# Fitting a minibinder to cold-shock protein

The site on cold-shock protein poses a mixed chemical problem. Phenylalanines lie exposed on its strands, with lysines and aspartates around them. A binder has to cover oily rings while accommodating charged neighbours that are comfortable in water.

The target sequence: MANGTVKFFNQDKGFGFITPDDGGQDVFVHVSAVQGSTPLRDGQKVSYDLGQDRKTGKSKAENVRAI

The starting design, a helical minibinder of 94 residues: SEREKELEEILRELNELLKDIPTEPDEKTIERLERILNRMVEVMDKENDENFELLFDMIDVMKIEVHDDPEKVIMMLTWAAEEMRDLVKHELNQ

This is the structural model for those sequences.
Amino acid sequence: MANGTVKFFNQDKGFGFITPDDGGQDVFVHVSAVQGSTPLRDGQKVSYDLGQDRKTGKSKAENVRAI
Amino acid sequence: SEREKELEEILRELNELLKDIPTEPDEKTIERLERILNRMVEVMDKENDENFELLFDMIDVMKIEVHDDPEKVIMMLTWAAEEMRDLVKHELNQ
């Protein structure tokens, strides 16, 4: 589990990026990984798990929750 | 094979683009990525692939944002080009 801040989230396209609190690389997030009904907004504090894309092994956010 | 040669060419073009991403990107840079993506769709036969649809959606956002938020566009260009490169590498390894 990691904490971060939504750098931006495009509601129409359903994707965005999270800036990790620990200063690591920005993490891709797709709307399908977001828990709950509250839309993510720019600047939203979130918790998330680091996952990997099955084809590329590239990091992405999973189980993303507003905090 | 000819398909493999085209994929290797695409890989080279993506690597070159990643080296050349400017600090102030413009429509030409986004269109360069889009041309590569269209060529990937043709060579890899990926018309309805969700990864490619996401990449086209990202290109659409980049075109809208390039003049208003170039830092966002640089980040998206870099992420998209790296994703495309990884997809080509995956295809070559099958």

All structures and changes in binding here come from computation, not measurement. Each trial alters the best design so far, the incumbent, and its substitutions carry forward only if they improve on it.

## Helix 1 and the charged rim

What does lysine in place of the binder's Arg3 do?

Prediction: The effect is neutral. Neither side chain keeps in contact with the target from this helix 1 position, and both are positively charged.

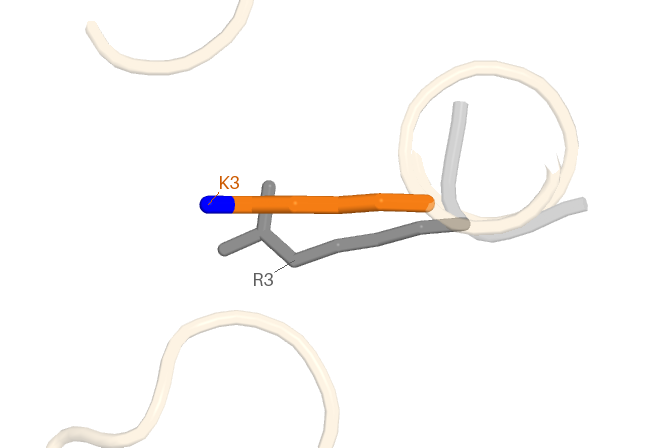
Lysine (orange) in place of Arg3 (gray), with no target residue (blue in these close-ups) near enough to draw. Only one of the repeated predictions is pictured each time, with dashes for its possible hydrogen bonds; the text counts only contacts that most of the models share.

What about glutamate in place of Asp57, with aspartate in place of Glu83?

Prediction: The pair destabilizes the complex. Glu57 still touches target Lys13 but loses the salt bridge, the pairing of opposite charges, that Asp57 makes. Asp83 trades proximity to target Asp53 for contact with target Lys58. The lost bridge is a plausible cause, though neither substitution is tested alone.

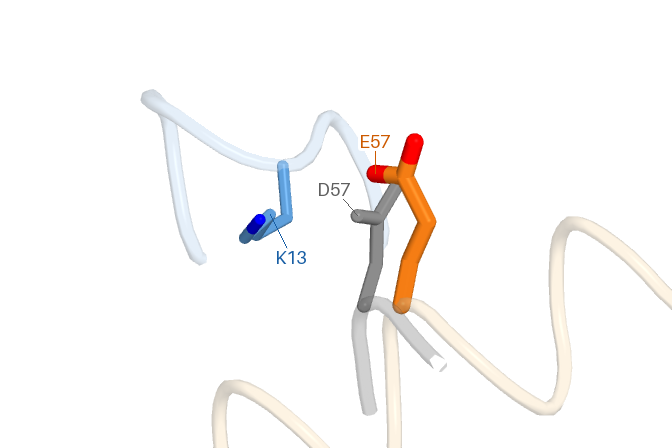
Glutamate in place of Asp57, beside target Lys13.

How does phenylalanine in place of Asp57 fare?

Prediction: The effect is strongly negative. An uncharged ring cannot replace the salt bridge to target Lys13. Its placement is uncertain, so no new contacts can be assigned.

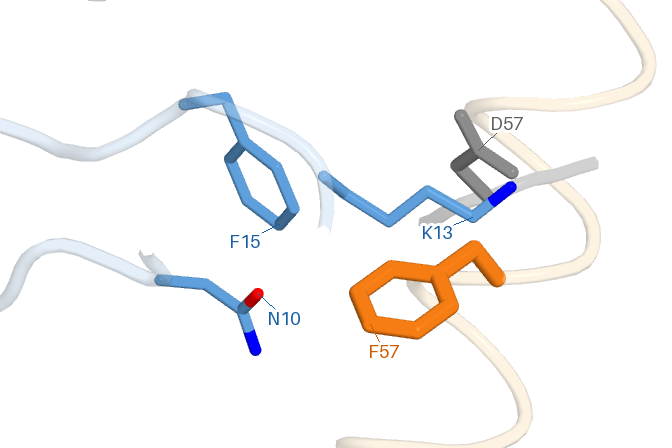
Phenylalanine in place of Asp57, with target Asn10, Lys13 and Phe15.

## The aromatic centre

What happens with proline in place of Met76?

Prediction: It greatly destabilizes the complex. Methionine lies against target Phe8 and Phe15, while proline reaches only Phe8. The binder's Leu54 also loses Phe15, and its Lys72 leaves Phe8 and pairs with target Asp42. Proline lacks the backbone hydrogen that helices rely on, so it may distort helix 4.

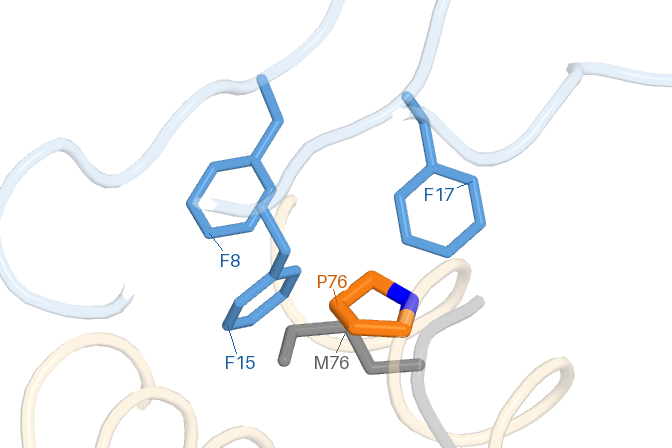
Proline in place of Met76, with target Phe8, Phe15 and Phe17.

And tyrosine in place of Leu54, with glutamate in place of Met76?

Prediction: A large negative effect follows. Both positions lose target Phe15. Tyr54 only grazes target Phe28, and Glu76 sets a charge against target Phe8. Either substitution could spoil the oily fit.

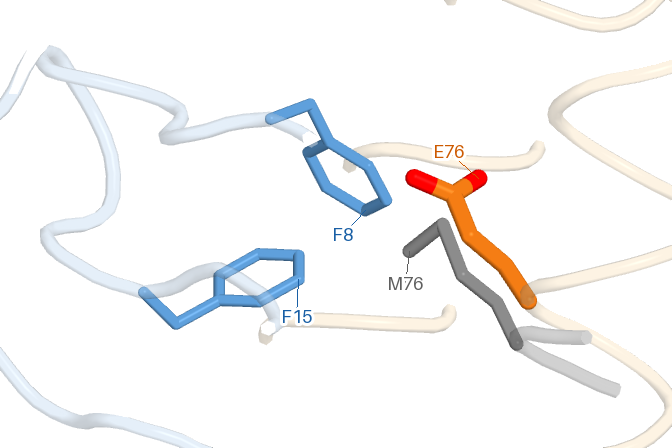
Glutamate in place of Met76, with target Phe8 and Phe15.

What if tyrosine in place of Leu54 comes with methionine in place of Lys72?

Prediction: The complex is sharply destabilized. Met72 keeps lysine's contact with target Phe8, while Tyr54 retains target Phe28 but loses Phe15. Tyrosine is the common suspect in this pair and the previous one, although it is not isolated.

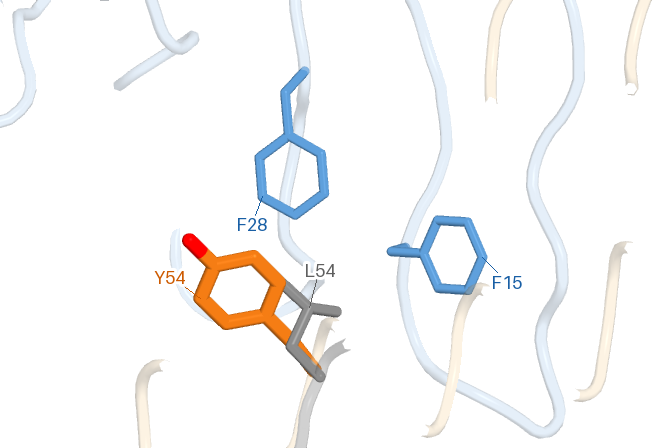
Tyrosine in place of Leu54, with target Phe15 and Phe28.

## Around the target's Lys55

What comes of aspartate in place of Asn51, with tyrosine in place of His90?

Prediction: Together they stabilize the complex, and this design becomes the incumbent. Asn51 only brushes target Lys55, whereas Asp51 forms a salt bridge with it, despite the nearby negative charge of target Asp53. Tyr90 rests against Lys55 as histidine does. The bridge is an appealing explanation, but either substitution may contribute.

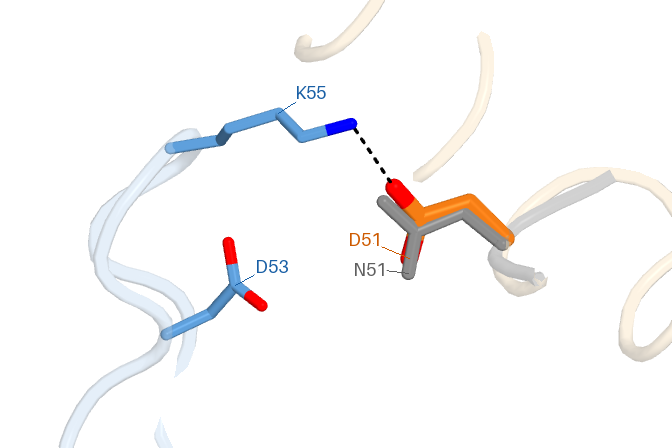
Aspartate in place of Asn51, with target Asp53 and Lys55.

Does glutamate in place of Asp51 change anything?

Prediction: Stability is about the same, so Asp51 stays. The longer acid also pairs with target Lys55 and sits near target Asp53. Elsewhere, the binder's Glu83 gains a hydrogen bond to target Thr56, and its Met75 loses target Lys7.

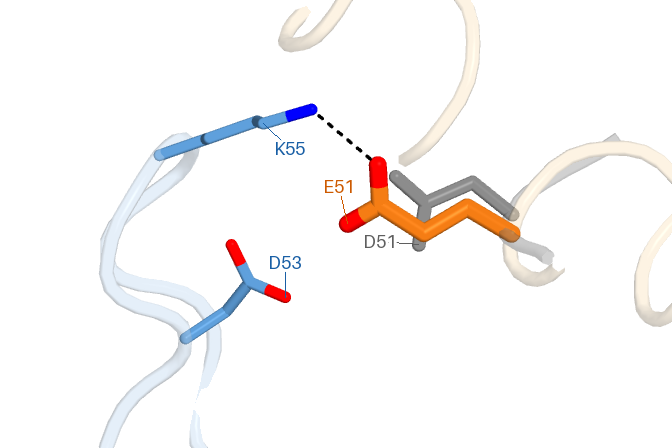
Glutamate in place of Asp51, with target Asp53 and Lys55.

## Along the binder's helices

How does tyrosine in place of Met75 work out?

Prediction: Its effect is negative. Tyrosine keeps methionine's contacts with target Lys7, Phe8, Phe17 and Asp26, and adds a hydrogen bond to Asp26. These contacts do not explain the decline; perhaps the rigid ring fits less comfortably.

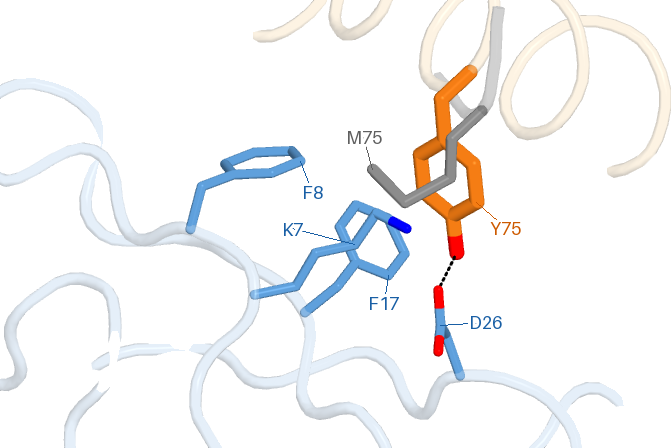
Tyrosine in place of Met75, with target Lys7, Phe8, Phe17 and Asp26.

What about valine in place of Leu17, with alanine in place of Lys19?

Prediction: There is no appreciable change. Neither helix 1 position has lasting contact with the target, before or after.

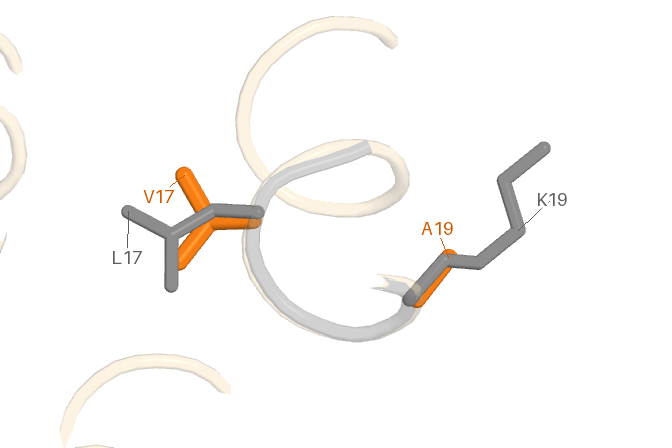
Valine in place of Leu17 and alanine in place of Lys19, with no target residue near enough to draw.

What does tryptophan in place of Asp57 do?

Prediction: It strongly destabilizes the complex. The ring lies against target Lys13, but the salt bridge is gone. Together with the glutamate and phenylalanine variants, this suggests that the position needs a well-placed negative charge.

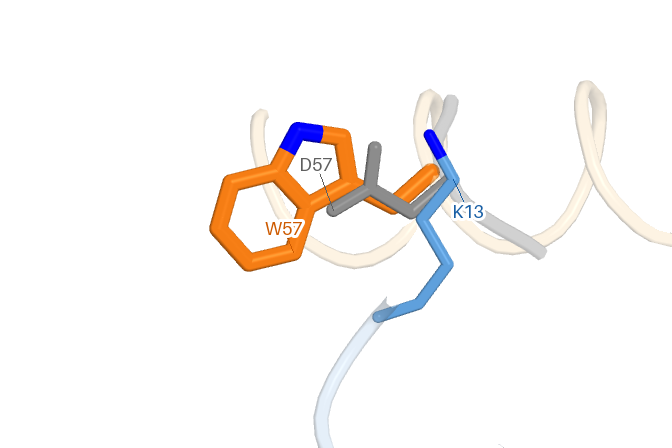
Tryptophan in place of Asp57, beside target Lys13.

And tyrosine in place of Glu83?

Prediction: The effect is positive, and Tyr83 joins the incumbent. Going into this trial, Glu83 rests against target Lys58. Tyrosine keeps that contact, reaches target Thr56 and Asp53, and hydrogen-bonds to Asp53. The binder's Leu87 also gains target Lys55. A neutral hydrogen-bond donor probably suits the neighbourhood of an aspartate better than another acid does.

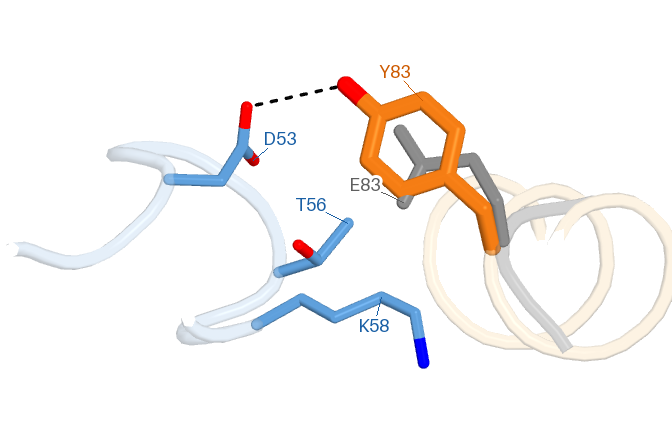
Tyrosine in place of Glu83, with target Asp53, Thr56 and Lys58.

## The phenylalanine patch and its borders

What follows from phenylalanine in place of Met58, with tyrosine in place of Lys72?

Prediction: The pair greatly destabilizes the complex. Phe58 keeps target Phe15 and Phe17 and adds Phe28, while Tyr72 keeps target Phe8. The contacts alone do not account for the result. Crowding is possible, but neither ring can be singled out.

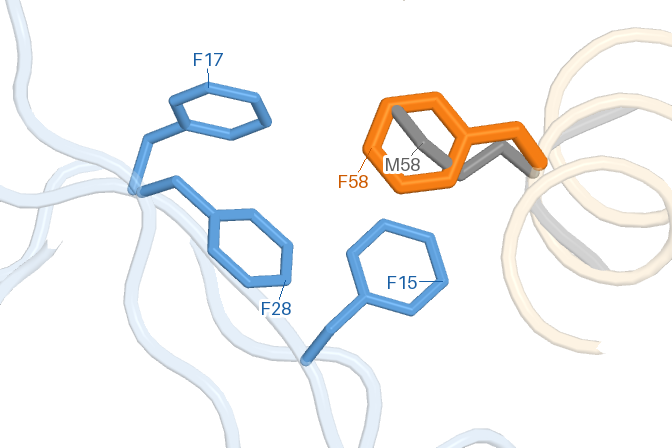
Phenylalanine in place of Met58, with target Phe15, Phe17 and Phe28.

How does tryptophan in place of Asp51 fare?

Prediction: It has a negative effect. Tryptophan reaches target Phe28 but gives up the salt bridge to target Lys55. The binder's Asp49 also loses its bridge to that lysine, and its Tyr83 loses the hydrogen bond to target Asp53. The ring contact apparently cannot repay these polar losses.

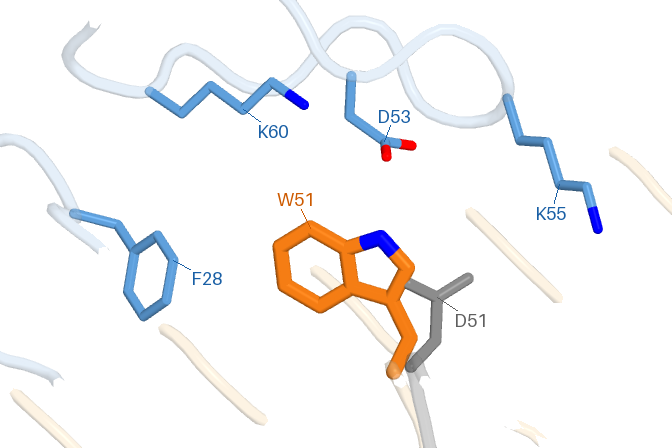
Tryptophan in place of Asp51, with target Phe28, Asp53, Lys55 and Lys60.

Does phenylalanine in place of Tyr90 matter?

Prediction: The effect is neutral, so Tyr90 remains. Both rings lean on target Lys55, suggesting that the hydroxyl contributes little.

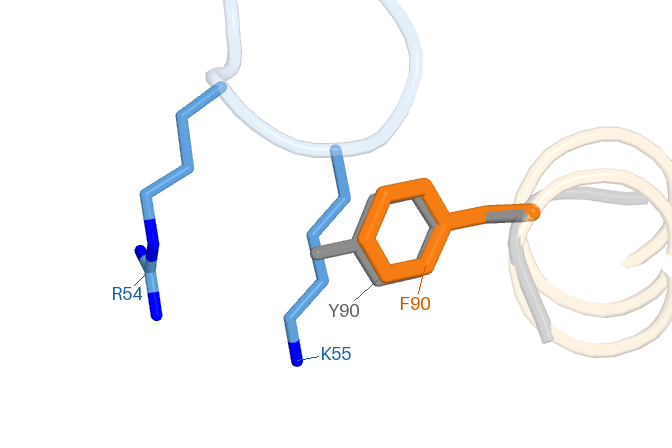
Phenylalanine in place of Tyr90, with target Arg54 and Lys55.

What happens with leucine in place of Met75?

Prediction: Leucine stabilizes the complex and is kept. In this comparison, methionine touches target Phe8 and Phe17, while leucine touches target Lys7, Phe17 and Asp26. The binder's Met58 gains target Phe28, although its Asp49 loses the bridge to target Lys55. Compact and less flexible than methionine, leucine may help the helices settle onto the patch.

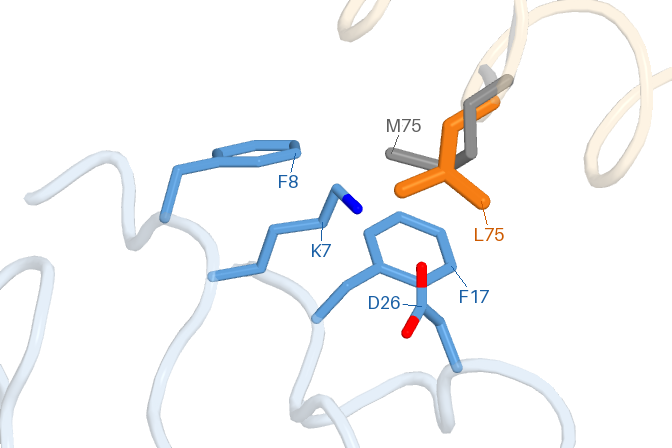
Leucine in place of Met75, with target Lys7, Phe8, Phe17 and Asp26.

## The whole interface

The best design carries aspartate in place of Asn51, leucine in place of Met75, tyrosine in place of Glu83 and tyrosine in place of His90. Together they are predicted to stabilize the complex greatly relative to the start, and the interface is modelled with confidence.

Its sequence: SEREKELEEILRELNELLKDIPTEPDEKTIERLERILNRMVEVMDKENDEDFELLFDMIDVMKIEVHDDPEKVILMLTWAAEYMRDLVKYELNQ

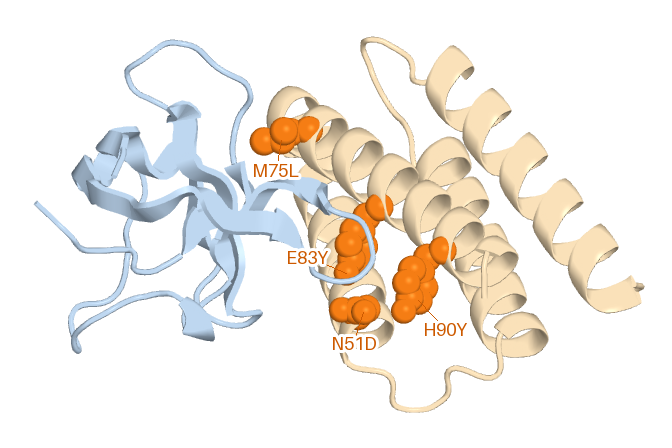
The final complex, with the target pale blue, the binder pale orange and the side chains that differ from the start as orange spheres.

At the centre, the predictions favor oily, non-aromatic side chains at binder positions 54, 58, 75 and 76, where leucines and methionines cover the target's phenylalanines. The binder's Trp79 also lies on this patch, though no trial tests it.

Around the rim, they favor aspartate at 57 for target Lys13, either acid at 51 for target Lys55, and tyrosine at 83 for target Asp53. Tyrosine and phenylalanine serve about equally at 90. The binder's Asp60 and Glu82 supply further, untested salt bridges to target Lys13 and Lys58, respectively.

The predictions argue against trading the acids at 51 or 57 for rings, and against tyrosine at 75 or proline at 76. Rings at 54 or 58 and a charge at 76 also look unfavorable, though that evidence comes only from paired substitutions.